Mutating a nanobody against a GntR-type protein

The starting design was a 123-residue nanobody set against an HTH gntR-type domain-containing protein from Eubacteriales. Its CDR3 ran alongside the target's N-terminal strand, while CDR1 and CDR2 faced a charged patch of helices and an adjoining loop. All structures and effects on binding described here were computed, not measured.

Target sequence: MEYRTVSIADQVFEKIERDILSGEYSHGEVLTENRLSEKHDVSRTPVREALRKLEQQHLIEMSTKGAVVKLFIS

Starting nanobody: QVQLVESGGGLAKPGGSLRLSCVATGTTYRIYDMGWYRQAPGKDRELVAEIFSTGSTYYADSVKGRFTISRDDAKNAVYLQMSDLKSEDTAVYYCNIRIYPRGSPPDYVIEYWGQGTRVTVSS

Predicted starting complex, target first:
Amino acid sequence: MEYRTVSIADQVFEKIERDILSGEYSHGEVLTENRLSEKHDVSRTPVREALRKLEQQHLIEMSTKGAVVKLFIS
Amino acid sequence: QVQLVESGGGLAKPGGSLRLSCVATGTTYRIYDMGWYRQAPGKDRELVAEIFSTGSTYYADSVKGRFTISRDDAKNAVYLQMSDLKSEDTAVYYCNIRIYPRGSPPDYVIEYWGQGTRVTVSS
């Protein structure tokens, strides 16, 4: 059986991106590290890494309350 | 060595039901997530449903309300109950399982794919 290793941070990033683009998270919704850590069964470190990547792609904006979802229609 | 064994595919009529099963053998490690993807002829593989160790689930919009994913960690198994089948559900369905490596806390998981099971829905 062939296998591959996959970064947990990349998996969390892809799953959150999917949830944003599919409308599971609304524009303006606040996603906390704790909520995301619990949902994805991961520690906060890969969540922080995933959120940084999502911010670089303008899918979220970090605030003092957490990651605020940004959804654009192009 | 980890092996994924898929079953439950076949022919169905519109409105019918099928139950897909996937069992992972050759591991005692904790499973991170389990899911089902599908690929129709001429299309890209798409995620159908996913279930996390916490019990949280995800469904593609096209299957919400019709398909139910579940897992049995004692058997290392994931199931997809497909109801109200439609012709657009015709595809090869692939089991996908990601497993934590030994030595937590890890920064990666090990991803395995099944060989696929064919589902055909035709009038």

Residues are numbered sequentially along each chain, not by an antibody scheme. In CDR3, D107, V109 and E111 made backbone hydrogen bonds with target I8, V6 and R4. Nanobody D33 and E50 formed salt bridges with target K15, and E50 also paired with target R18. Nanobody F52 and Y58 lay against those two basic residues, while R30, S53, T54 and Y100 gathered around target D41. Each variant was compared with its parent, the best design up to that point.

The first variant combined Y100->K, E111->Q and Y112->V, and scored far below the parent. Y100 had hydrogen-bonded to the backbone of target D41, E111 had formed a salt bridge with target R4, and Y112 had covered target M1 and Y3. Glutamine lacks the charge and valine the broad ring, but no reliable pose emerged to show which loss mattered.

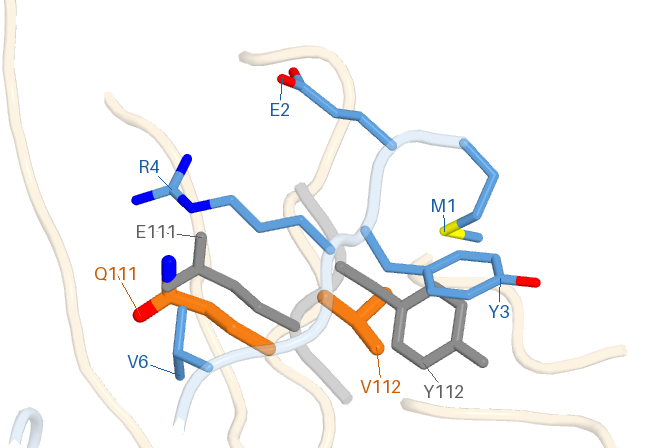
E111->Q and Y112->V near target M1, Y3 and R4, with old side chains gray, new ones orange and target residues blue. Here and below, any dashes link polar atoms that lie close in one sampled model; the text follows the consensus of the predictions, so the two can differ.

With Y58->I alone, predicted binding was much weaker. The CDR2 tyrosine had rested against target R18, and the mutant could not be placed with confidence. An aromatic face suits arginine's flat, charged end, and a branched aliphatic side chain probably could not replace it.

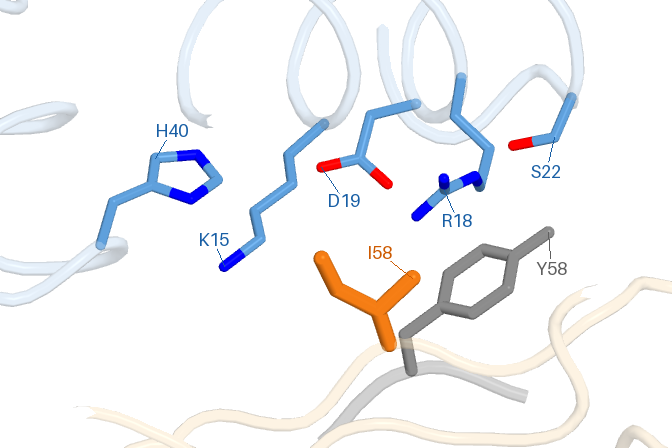
Y58->I beside target K15, R18 and D19.

R98->N, D107->N and Y108->F together were predicted to impair binding. In the parent's CDR3, R98 had hydrogen-bonded to target Q11, D107 had paired with the backbone of target I8, and Y108 had leaned on target T5. The shorter N98 may have failed to reach its partner, though the new pose was too uncertain to tell.

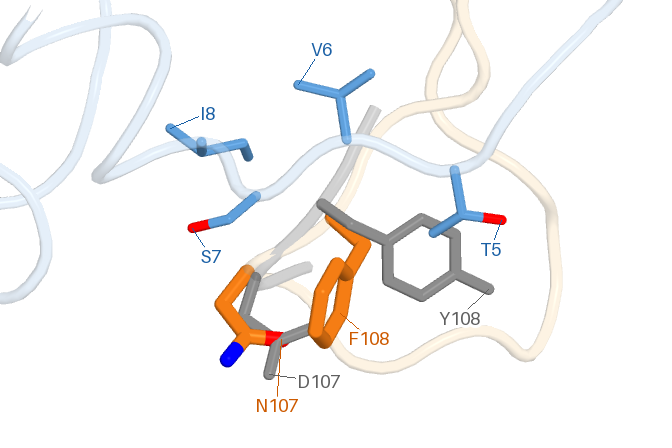
Y108->F and D107->N along target T5, S7 and I8.

Next came R30->H, S56->Q and E111->W, and computed binding went down sharply. Nanobody R30 and E111 had made salt bridges with target D41 and R4, whereas S56 had only grazed target K39. No dependable pose resulted, but removing complementary charges was a plausible cause.

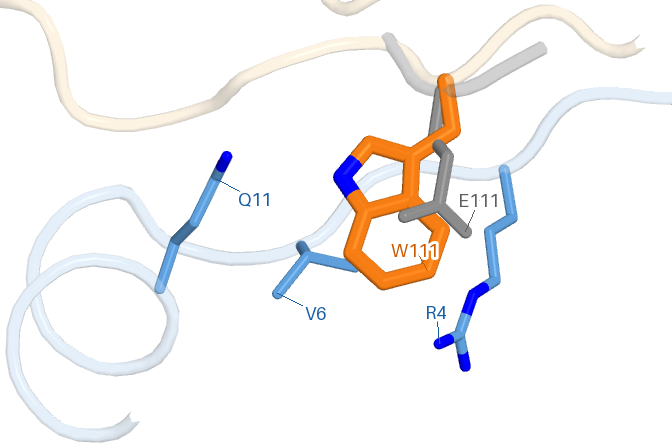
E111->W near target R4, V6 and Q11.

Pairing F52->L with Y112->D was expected to hurt greatly. Both mutations removed rings, one from against target K15 and the other from target M1 and Y3. Aspartate is a poor partner for such largely nonpolar side chains, although the unresolved complex did not allow either mutation to be singled out.

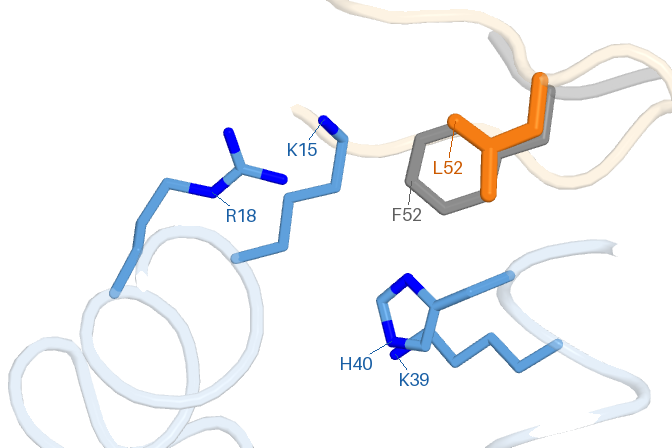
F52->L, laid onto the parent's pose, near target K15, R18 and H40.

A variant carrying Y32->L, R98->E and E111->T scored far below the parent. The original residues had contacted target V42, Q11 and R4, respectively. Reversing the charge at nanobody position 98 might seem attractive, since R98 sat near the positive target K15. Any benefit was hidden in this combination, which also gave up the E111 salt bridge and had no trustworthy pose.

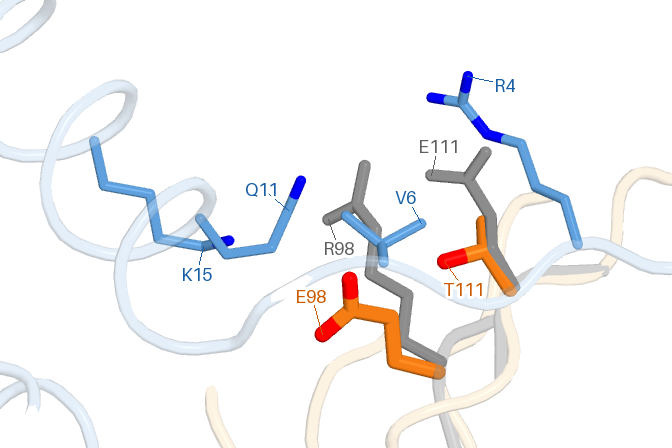
R98->E and E111->T, laid onto the parent's pose, near target R4, Q11 and K15.

D33->Q, Y58->L and P106->L made predicted binding much weaker. They removed the charge paired with target K15, the ring against target R18 and the proline touching target I8. The new contacts were uncertain, but the result was consistent with the earlier aliphatic substitution at nanobody position 58.

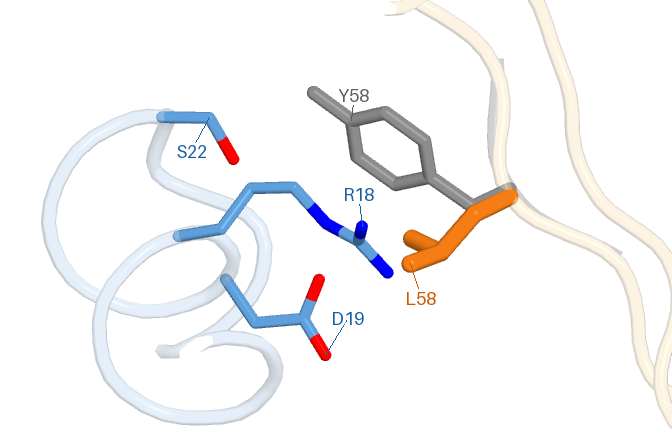
Y58->L, laid onto the parent's pose, beside target R18, D19 and S22.

The single mutation Y108->D was predicted to impair binding severely. Y108 had lain against target T5, within the stretch of CDR3 that paired with the target's strand, and the variant had no clear placement. A short, charged side chain probably could not supply the packing that supported this pairing.

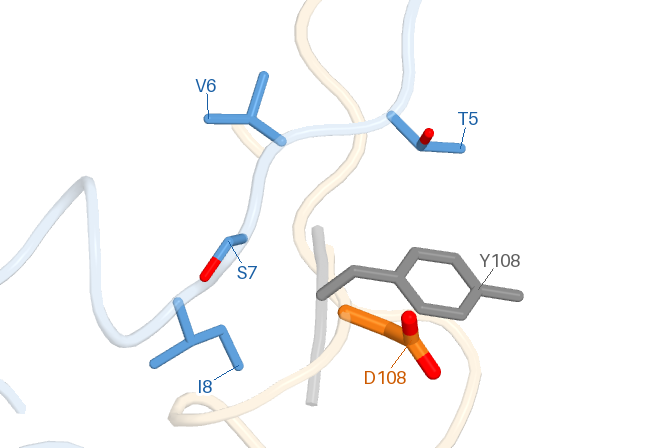
Y108->D, laid onto the parent's pose, along target T5, V6 and S7.

With Y32->F, F52->Y and D107->S, computed binding went up sharply. F32 kept the contact with target V42, and S107 kept the backbone hydrogen bond with target I8. Y52 still lay against target K15, but also touched target K39 and H40 and hydrogen-bonded to R18. Adding a hydroxyl while keeping the ring was a plausible source of the gain, though that mutation was never tested alone. This variant became the parent.

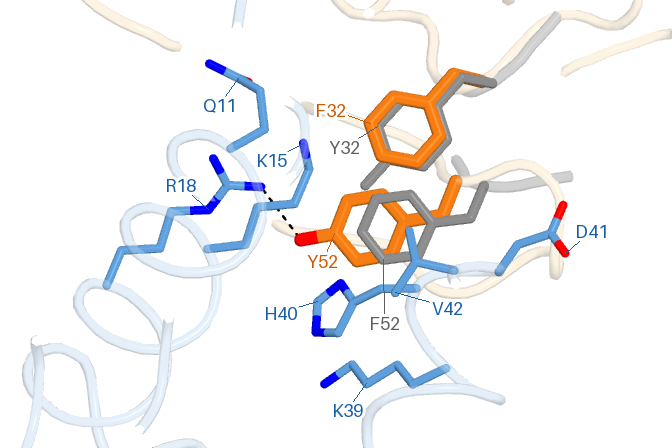
Y32->F and F52->Y among target K15, R18, K39, H40 and V42.

On that background, Y58->R scored far below the parent. The arginine gained a salt bridge with target D19, but put a positive charge beside target R18, where the ring had been. Repulsion and lost packing apparently outweighed the new ion pair, a reminder to check every neighbor of an added charge.

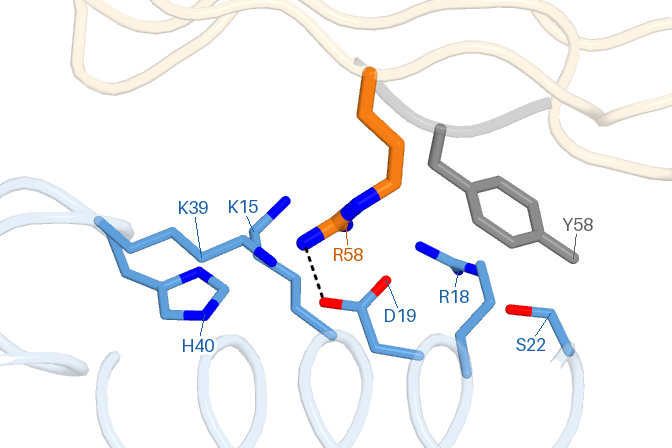
Y58->R near target R18 and D19.

Y100->R and P106->E were together predicted to improve binding. R100 retained the hydrogen bond to the backbone of target D41, while giving up the tyrosine's contact with target I8. P106 had only brushed I8 in this parent, whereas E106 rested against target S43 and hydrogen-bonded to it. Nanobody F32 also gained contact with target D41. A carboxylate is a good acceptor for serine, which may explain part of the gain. Both mutations were carried forward.

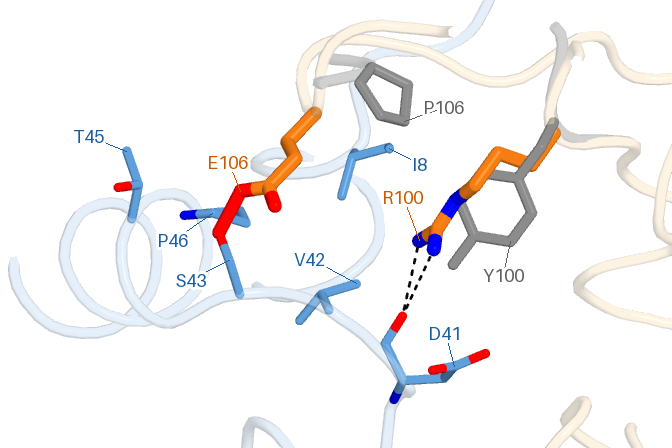
Y100->R and P106->E near target I8, D41 and S43.

Predicted binding was weaker with T54->I, R98->Y and I110->L. I54 touched target K39 and D41 but lost threonine's hydrogen bond to the K39 backbone. Y98 removed the positive charge near target K15, along with the hydrogen bond to target Q11, and L110 stayed against target Y3. Elsewhere, nanobody Y112 reached target E2, while F32 lost target V42. Trading hydrogen bonds for packing may have been the cost.

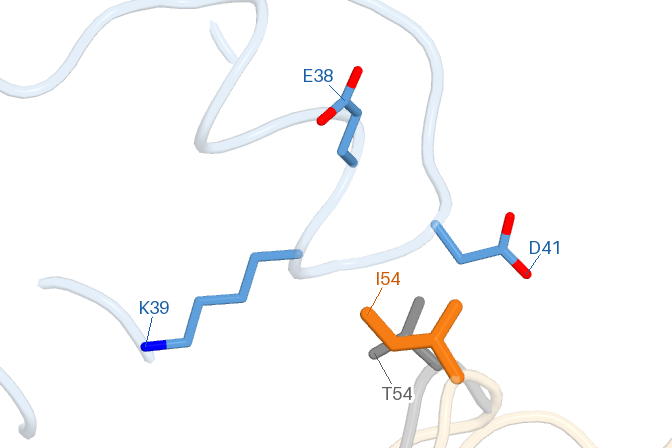
T54->I beside target E38, K39 and D41.

Y52->K with Y58->E was expected to hurt substantially. Both tyrosines had engaged target R18, one by a hydrogen bond and the other by packing, and no convincing pose was found without them. Glutamate could in principle pair with arginine, but this variant also put a lysine into an already basic patch.

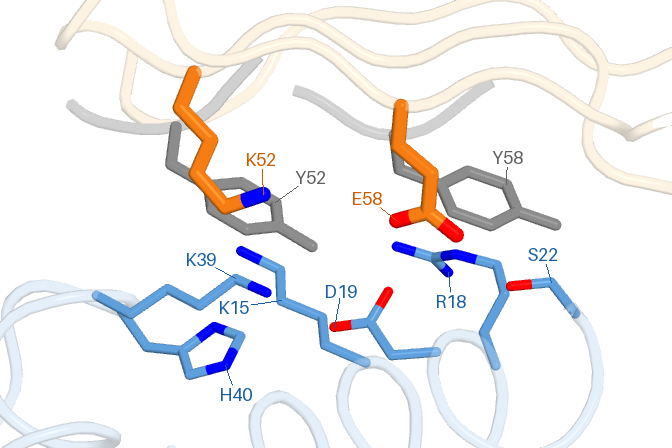
Y52->K and Y58->E around target K15, R18 and H40.

After S53->L and T54->I, computed binding went down steeply. S53 had hydrogen-bonded to target D41, which leucine scarcely reached. I54 rested on target K39 without bonding to its backbone, and nanobody R98 lost its hydrogen bond to target Q11. This part of CDR2 appeared to need hydroxyl groups more than hydrophobic bulk.

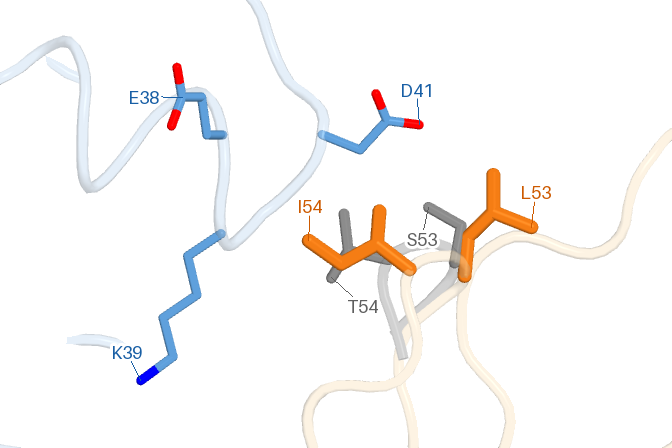
S53->L and T54->I facing target K39 and D41.

T54->S alone scored above the parent. Serine preserved the hydrogen bond to the backbone of target K39, and its packing shifted from target D41 to K39. Dropping the methyl group while keeping the hydroxyl perhaps allowed an easier fit at the end of the helix. This variant became the parent.

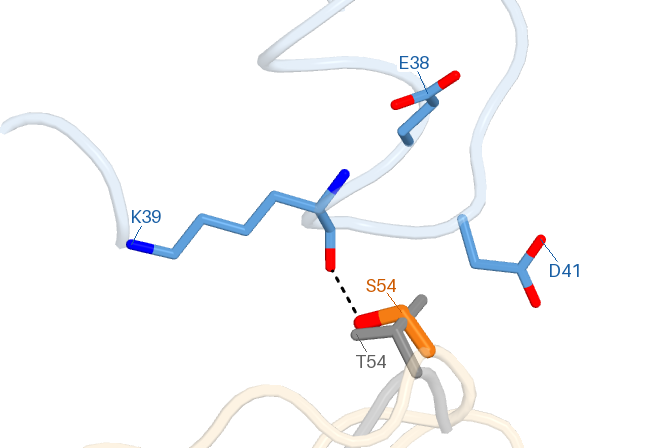
T54->S beside target E38, K39 and D41.

Y52->G was predicted to impair binding. Glycine made no lasting contact where tyrosine had touched target K15, K39 and H40 and bonded to R18. Nanobody S54 also lost its packing against target K39. R98 no longer sat near the like charge of target K15, but that apparently did not make up for the missing side chain, and the parent was kept.

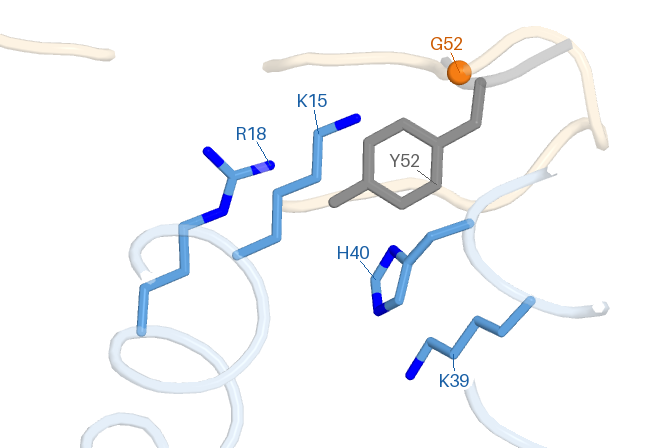
Y52->G near target K15, R18, K39 and H40.

The best design overall carried Y32->F, F52->Y, T54->S, Y100->R, P106->E and D107->S. Its predicted binding was much stronger than that of the starting nanobody, and its interface was modelled with confidence.

Final nanobody: QVQLVESGGGLAKPGGSLRLSCVATGTTYRIFDMGWYRQAPGKDRELVAEIYSSGSTYYADSVKGRFTISRDDAKNAVYLQMSDLKSEDTAVYYCNIRIRPRGSPESYVIEYWGQGTRVTVSS

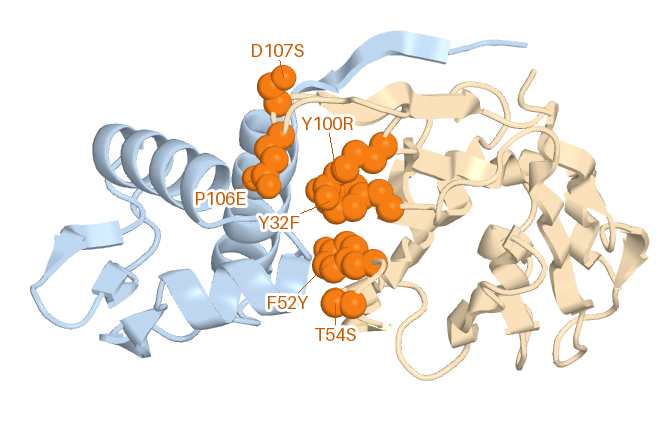
The final complex, with the target pale blue, the nanobody pale orange and the side chains that differ from the start as orange spheres.

Along this target's N-terminal strand, the predictions favored a CDR3 paired through the backbone at positions 107, 109 and 111, with a ring at 108 against target T5. The best design also kept E111 opposite target R4, Y112 over target M1 and Y3, and R98 bonded to target Q11, although these were only mutated in combinations. Around target K15 and R18, the favored arrangement was tyrosine at nanobody positions 52 and 58, accompanied by the acidic D33 and E50. Along target K39 to S43, it was small hydroxyl side chains at nanobody positions 53 and 54, F32 for packing, and R100 with E106 as hydrogen-bonding partners.

The predictions argued against removing the rings at nanobody positions 52, 58 and 108, placing a positive charge against target R18, or replacing the hydroxyls at 53 and 54 with bulky hydrophobic groups. They favored mutations that preserved existing hydrogen bonds and salt bridges while refining the fit or adding a polar contact nearby.